Shaping a nanobody against a lipocalin-like domain

A surface made mostly of β-strands and rich in nonpolar side chains poses a double problem: a binder must cover greasy groups closely without leaving polar ones buried and unpaired. Here that surface belongs to a lipocalin-like domain-containing protein from Bacteroidota, and the binder is a nanobody. Every structure and every effect on binding described here is computed, not measured.

Target sequence: MKTVFKLSLLILAISLTSCSKDRDNDTSGSQNLTGLAAFLNGEFNVTRTDYNGSLTTVIATIPLNGTGTGTQGFYNFNANAKTVSYSVQTTMQASVLGQNIDFPVNVGGNGTIQYVSDTRFTISDPNNGTTTYDVSNQSSTGLRATTRFETDTLGGTVDLLLDVYLEKK

Starting nanobody: QVQLVEYGGGSVQAGGYLRLSCVASGSTISNYFMGWYRQAPGKERELVASIYKDVLINYADSVKGRFTISRDNAKNTVYLQMNSLKPEDTAVYYCAAARFVSRSFDYWGQGTQVTVSS

Predicted complex (target, then binder):
């Protein structure tokens, strides 16, 4: 028992020292990131978008529901500085008068992060305003961030929920 | 970069007509969202008409049946035919363009004045 305990203590001490304390020591400024801020730090790829909502025009409300095509982008979070640079490129599709119409989306910039809770963060960007993201489907390497995407274009209103899937690089 | 220049503004009597042109340079506009906006003194800028892929054409209720938006991709130009003009149509008219669905149009012209006398 004592001999096995000494070996187990060595393995446990190495693991504990390697995982948490080395990172705390390596981080100047006494970093104490927890929860969502600990997870959303560093570089993430945009791997998928889903959209659910509509385009409302003076003539009709056109459904916008599906998975974006040609999806690419990134979110590069710095949780200590509370900054992010980001880009989302994706193409939405709708059927209009029996024709498939592409609606290309390109949103990005540099912003300030607020980690509101373990399931909510915001990005405030001078050019894009403040965007609220609700987190779901979190794994060890990724999550889904859902936001309401509302903008005027083509003389109509796009109003939808946009799911942005993020994976650690 | 896209640059937009409006032409065809001027003064006209009520019941008259004008045709505005928006000539684009720097890029072809065939895949752009194109729109005409107007702003009267003391009022907010409002959408007048928009066109995308020649199948998504919209008009403000106040101009429906009187105004027609069109484009000529070979001339890289968007038009606004304005018939049956009313004094309420008096405004600066702006051409706008966007390549993508975004929070705002990416490019704006400097505007052209339309004045309709009673």
């Amino acid at each position: 028992m004592k001999t096995v305990f000494k070996l187990s203590l060595l393995i446990l001490a190495i693991s504990l020292t390697s995982c948490s304390k080395d990172r705390d020591n390596d981080t100047s400024g006494s970093q104490n990131l927890t929860g969502l801020a600990a997870f959303l730090n560093g570089e993430f790829n945009v791997t998928r978008t889903d959209y659910n909502g509509s385009l409302t025009t003076v003539i009709a409300t056109i459904p916008l529901n599906g998975t974006g095509t040609g999806t690419q982008g990134f979110y590069n979070f710095n949780a200590n500085a509370k900054t992010v640079s980001y880009s989302v490129q994706t193409t939405m599709q709708a059927s209009v008068l029996g024709q498939n119409i592409d609606f290309p989306v390109n949103v990005g910039g540099n912003g300030t992060i607020q980690y509101v809770s373990d399931t909510r963060f915001t990005i405030s960007d001078p050019n894009n305003g403040t965007t609220t993201y609700d987190v779901s489907n979190q794994s060890s390497t990724g999550l889904r961030a859902t936001t309401r995407f509302e903008t005027d274009t083509l003389g109509g209103t796009v109003d939808l929920l946009l799911d942005v899937y993020l994976e650690k690089k | 970069q896209v640059q937009l220049v409006e032409y065809g503004g001027g003064s006209v009597q009520a019941g008259g007509y004008l045709r505005l042109s928006c000539v684009a340079s720097g890029s072809t506009i065939s895949n752009y969202f194109m729109g005409w906006y107007r702003q009267a003194p003391g009022k907010e800028r409002e959408l007048v008409a928009s066109i995308y892929k020649d199948v998504l054409i919209n008009y403000a209720d106040s101009v429906k049946g009187r105004f027609t938006i069109s484009r000529d991709n070979a001339k890289n130009t968007v038009y606004l035919q304005m018939n049956s003009l009313k004094p309420e149509d008096t405004a600066v008219y702006y051409c706008a363009a966007a390549r993508f669905v975004s929070r705002s149009f990416d490019y704006w012209g400097q505007g052209t004045q339309v004045t309709v006398s009673s």

Numbering runs sequentially along each chain, without an antibody scheme. Target residues are labelled as such, and all others are the nanobody's. Each mutant is compared with the parent sequence, the best design up to that point.

1. L56I+N58G+S104R. In CDR2, L56 rests on target F103 and N58 grazes the target loops around V58 and L154, while S104 in CDR3 has no lasting contact. The combination is computed to be unfavorable. No reliable binding geometry emerges, so the contacts cannot tell us which mutation is responsible.

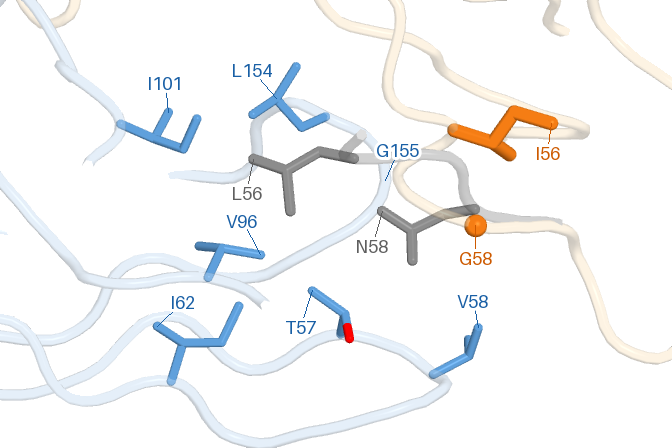
L56I and N58G overlaid on the parent pose near target V58, I62 and L154, with old side chains gray, new ones orange and target residues blue. The close-ups each come from a single predicted structure, whose polar contacts are dashed; the text goes by what most predictions agree on, which may be fewer bonds.

2. Y52D+S102A. Y52 in CDR2 lies against target I101 and F103 and hydrogen-bonds to the backbone of target D102; S102 in CDR3 holds nothing steadily. This pair is computed to be strongly unfavorable, and the mutant cannot be placed with confidence. Plausibly a short, charged aspartate cannot replace a ring that both covers nonpolar groups and reaches the backbone, though that mutation is not tested alone.

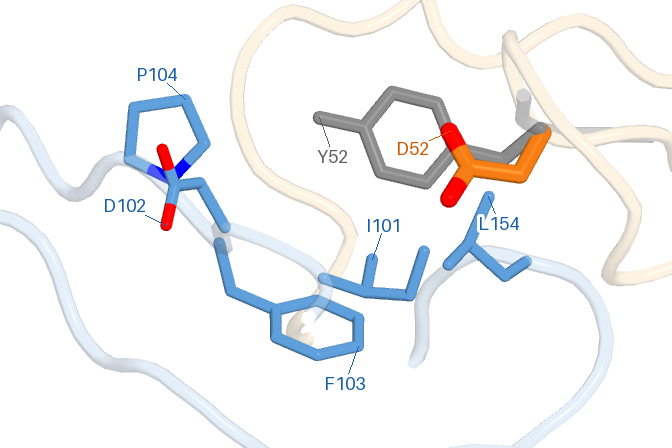
Y52D overlaid on the parent pose near target I101, D102 and F103.

3. K53G+D54S+F100L+V101T. K53 and D54 in CDR2 make no persistent contact. In CDR3, F100 touches target P104, and V101 packs against target P104 and V105 while pairing backbones with the former. The computed effect is unfavorable, and the pose is uncertain. Threonine's hydroxyl may suit this nonpolar spot poorly, but the other mutations could equally matter.

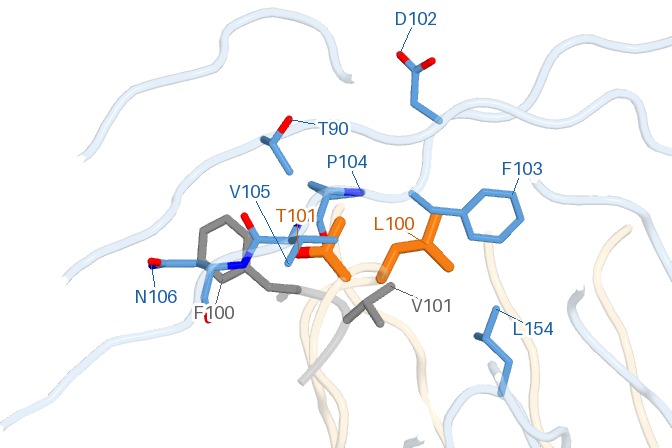
F100L and V101T overlaid on the parent pose near target P104 and V105.

4. F100P. Only the CDR3 ring lying on target P104 is replaced. The mutation is computed to be favorable and enters the parent sequence. The nanobody shifts, bringing P100 against target F103 and G155, N58 against target V58 and I59, and V101 against target M92, while S50 and L56 lose contacts. Proline restricts the backbone, so the gain may come from a reshaped loop that seats differently.

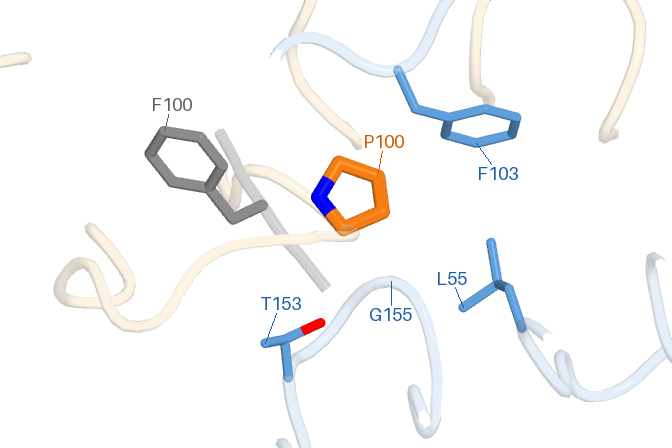
F100P near target F103 and G155, with the old binder overlaid on the new pose.

5. F33D+I57V+P100M. F33 in CDR1 covers target L154 and G155, I57 in CDR2 brushes target I59, and P100 meets target F103 and G155. Together these are computed to be favorable, and all are carried forward. The pose moves again. D33 hydrogen-bonds to target T153 and the backbone of target L154 and G155, M100 reaches target L55, F103 and T153, and V57 stays peripheral. Either the polar bonds or methionine's flexible nonpolar reach could account for the gain.

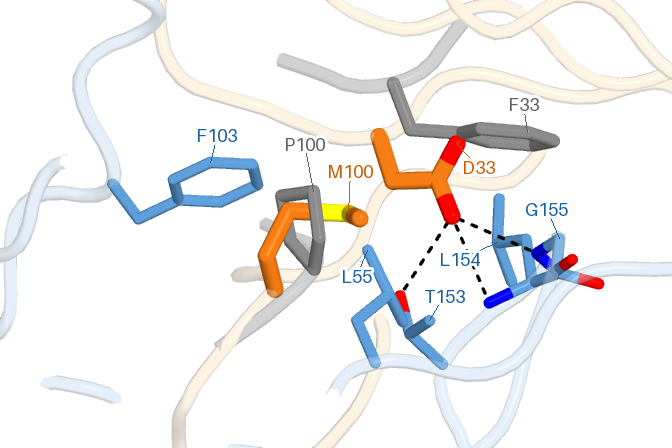
F33D and P100M near target L55, F103, T153, L154 and G155.

6. S102W+F105D+Y107Q. Within CDR3, S102 skims target F149 and T151, F105 touches target T3, and Y107 has no steady partner. The result is computed to be highly unfavorable. W102 does pack against target V107 and F149, but D105 and Q107 engage nothing, and R103 loses its hold on target T131 and T147. The bulky indole may displace its neighbor, or losing the other aromatic rings may unsettle the loop.

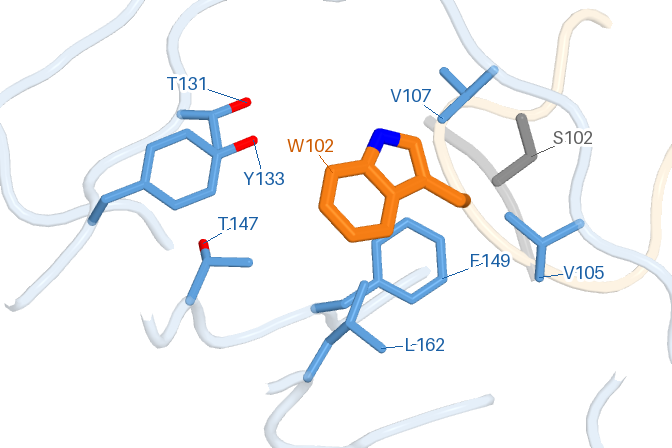
S102W near target V107, T131, T147 and F149.

7. S50L+K53Y+R99L+S104D. In CDR2, S50 contacts target L154 and K53 contacts target I101. In CDR3, R99 lightly meets target T153, and S104 grazes target V4, N127 and N128. A large unfavorable effect is computed. With no dependable pose, the cause remains open, although leucine may be too bulky for the space serine occupies.

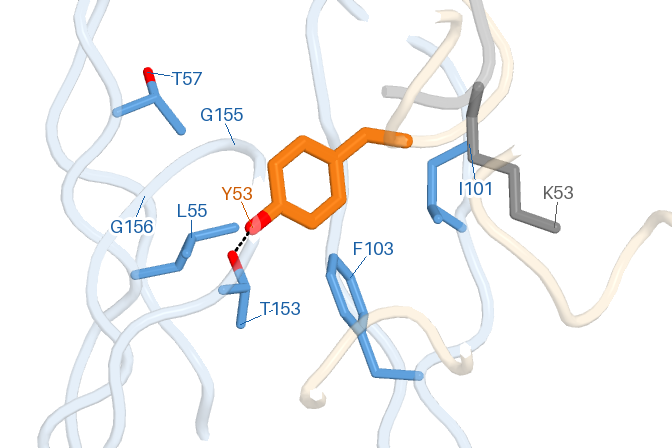
K53Y near target I101 and F103.

8. L56F+S102D+R103I+F105V. L56 sits among target I62, V96 and F103, S102 skims target F149 and T151, and F105 touches target T3. R103 lies along target N128, T131 and F149, hydrogen-bonding to target T147 and the backbone of target R148. This mutant is computed to be very unfavorable, with no trustworthy pose. Isoleucine cannot supply arginine's hydrogen bonds, one possible cause among several.

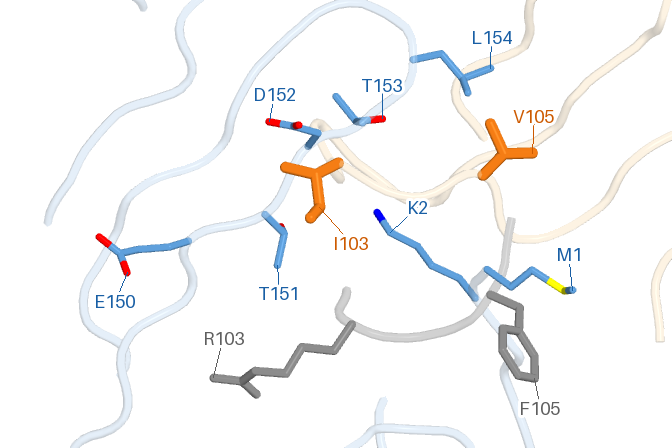
R103I and F105V overlaid on the parent pose near target K2, T151 and D152.

9. L56I+V57I+A98K+D106A. L56 occupies the patch of target I62, V96 and F103, and V57 brushes target I59. In CDR3, A98 touches target L154, and D106 packs and pairs backbones with target K2. The set is computed to be favorable and becomes the parent sequence. I56 and I57 keep their predecessors' partners, A106 only grazes target L154, and D33 loses some hydrogen bonds. K98 retains target L154 and bonds to the backbone of target D152. Lysine's nonpolar stem and polar tip may explain the gain. L56I, also present in mutant 1, is evidently tolerable here.

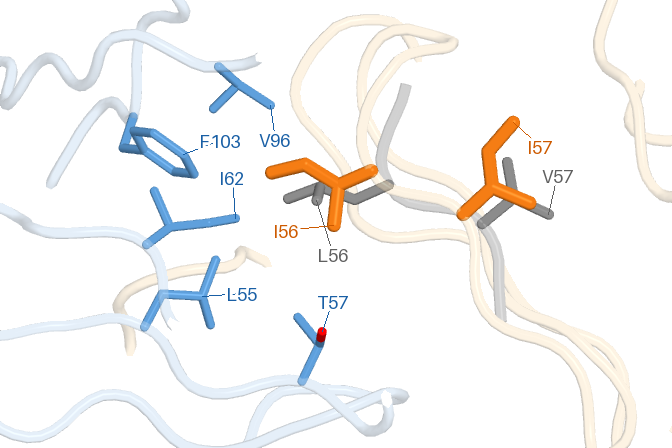
L56I and V57I near target I62, V96 and F103.

10. N31F+S50R+V101I+R103F. N31 in CDR1 rests on target P104, and S50 skims target L154 and G155. V101 sits among target M92, F103, V105, F149 and V158, while R103 touches target F149 and bonds to the backbone of target R148. The outcome is computed to be unfavorable. F31 and I101 keep the same partners, and R50 packs on and hydrogen-bonds to target L154. The new F103 meets target K6, N128, F149 and T151 but lacks arginine's hydrogen bond, which may outweigh the added packing.

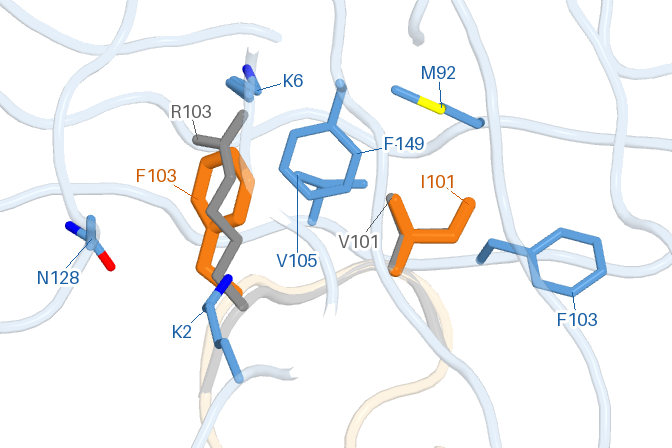
V101I and R103F near target M92, V105, N128 and F149.

11. D33F+V101L. D33 touches target L154 and bonds to its backbone, and V101 occupies the nonpolar pocket around target M92, V105 and F149. The pair is computed to be favorable, and both are kept. The restored F33 spans target L55, F103, T153 and L154, L101 trades target F103 for target L160, and S50 regains its backbone bond to target L154. Leucine probably reaches deeper, while the ring may be worth more than an aspartate that has already lost bonds. Their contributions cannot be separated.

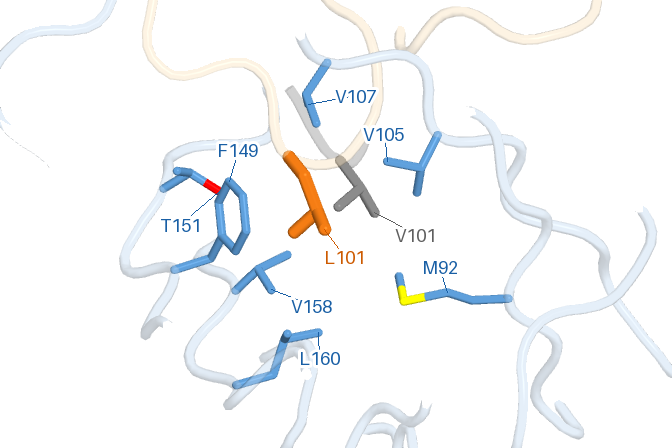
V101L near target M92, V105, F149, V158 and L160.

12. K98S+L101D. K98 lies on target D152 and L154, bonding to the former's backbone, and L101 fills the pocket of target M92, V105, F149, V158 and L160. The computed change is sharply unfavorable. The pose shifts, and S98 keeps only target L154. D101 touches target V105 and bonds to the backbone of target N106, abandoning the rest of the pocket. Burying a carboxylate among nonpolar groups is costly, a likely reason alongside the lost lysine bond.

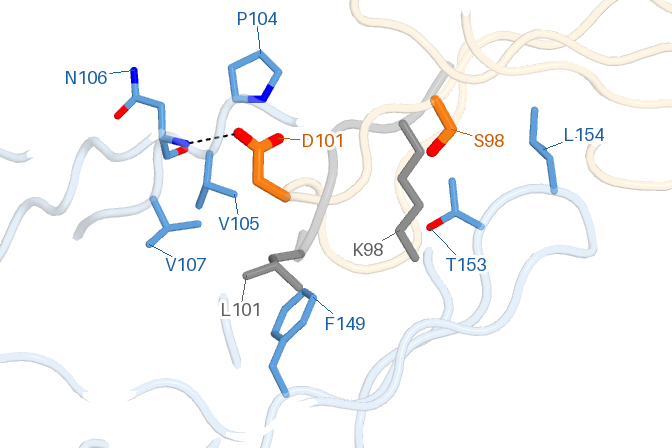
K98S and L101D near target V105, N106, F149 and L154.

13. L101F. The leucine in that same pocket becomes aromatic. On its own, this is computed to be strongly unfavorable. F101 keeps all of leucine's partners and adds target F103, but F33 loses that residue, and M100 exchanges target M92 and V105 for target L55. The rigid ring apparently crowds its neighbors, so touching more residues need not mean fitting better.

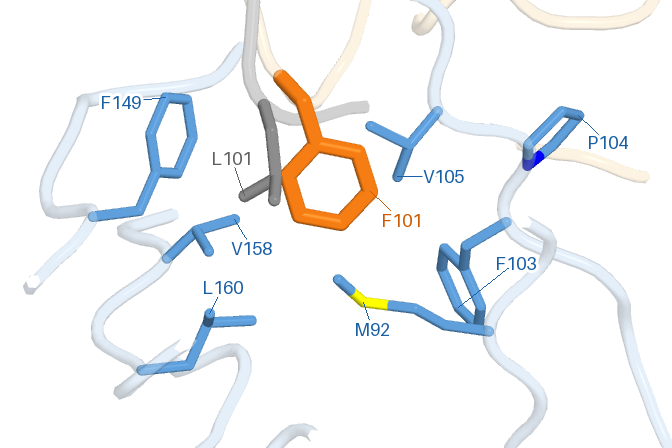
L101F near target M92, F103, V105, F149, V158 and L160.

14. G35F. G35 in CDR1, which has no side chain, only just meets target L154. Adding the ring is computed to be highly unfavorable. F35 packs against target L154 and G155, but F33 loses target T153 and L154, and S50 loses its backbone bond. Glycine probably leaves room that this target loop needs.

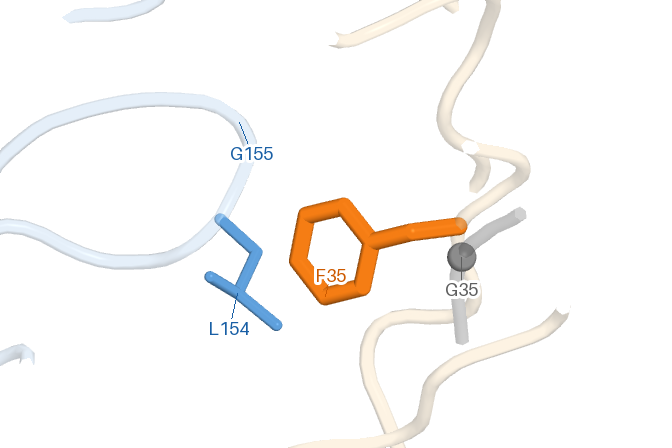
G35F near target L154 and G155.

15. Y52W+A106L. Y52 still covers target I101 and F103 and bonds to the backbone of target D102, while A106 grazes target L154. Here the computed effect is large and unfavorable. W52 retains only target F103, and although L106 packs on target L154, L101 loses target V158 and L160. Tryptophan lacks tyrosine's hydroxyl, and either enlarged side chain may keep the nanobody from seating fully.

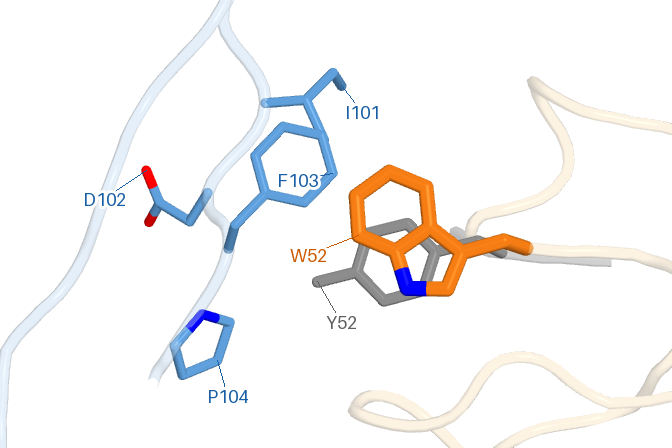
Y52W near target I101, D102 and F103.

The best design overall is mutant 11, which carries L56I+A98K+F100M+V101L+D106A relative to the start. It is computed to be far more favorable than the starting nanobody, with a confidently predicted interface.

Final sequence: QVQLVEYGGGSVQAGGYLRLSCVASGSTISNYFMGWYRQAPGKERELVASIYKDVIINYADSVKGRFTISRDNAKNTVYLQMNSLKPEDTAVYYCAAKRMLSRSFAYWGQGTQVTVSS

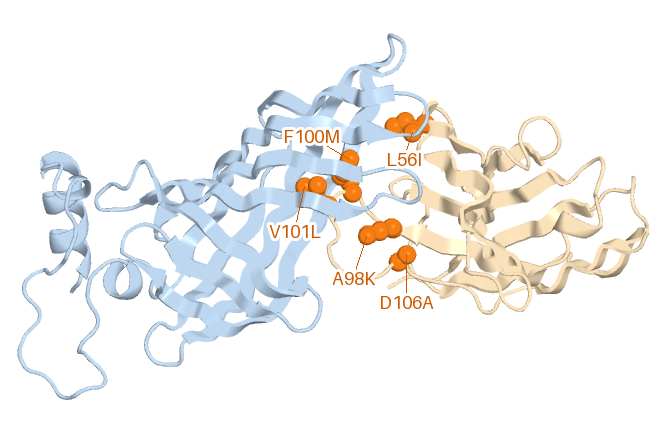
The final complex, with the target pale blue, the nanobody pale orange and side chains that differ from the start as orange spheres.

The predictions favor a closely fitted nonpolar core. Leucine at 101 suits the pocket of target M92, V105, F149, V158 and L160, with methionine beside it at 100. F33, Y52, I56 and M100 surround target F103. The target loop bearing L154 is held by F33, Y37, S50 and K98, with glycine at 35 leaving it room.

Around this core, the predictions favor side chains that hydrogen-bond to the target backbone: S50 to target L154, Y52 to target D102, K98 to target D152 and R103 to target R148. The clearest things to avoid, each tested alone, are phenylalanine at 35 and at 101. Charge at 101 and replacement of Y52 or R103 also appear costly, though that evidence comes only from combined mutations.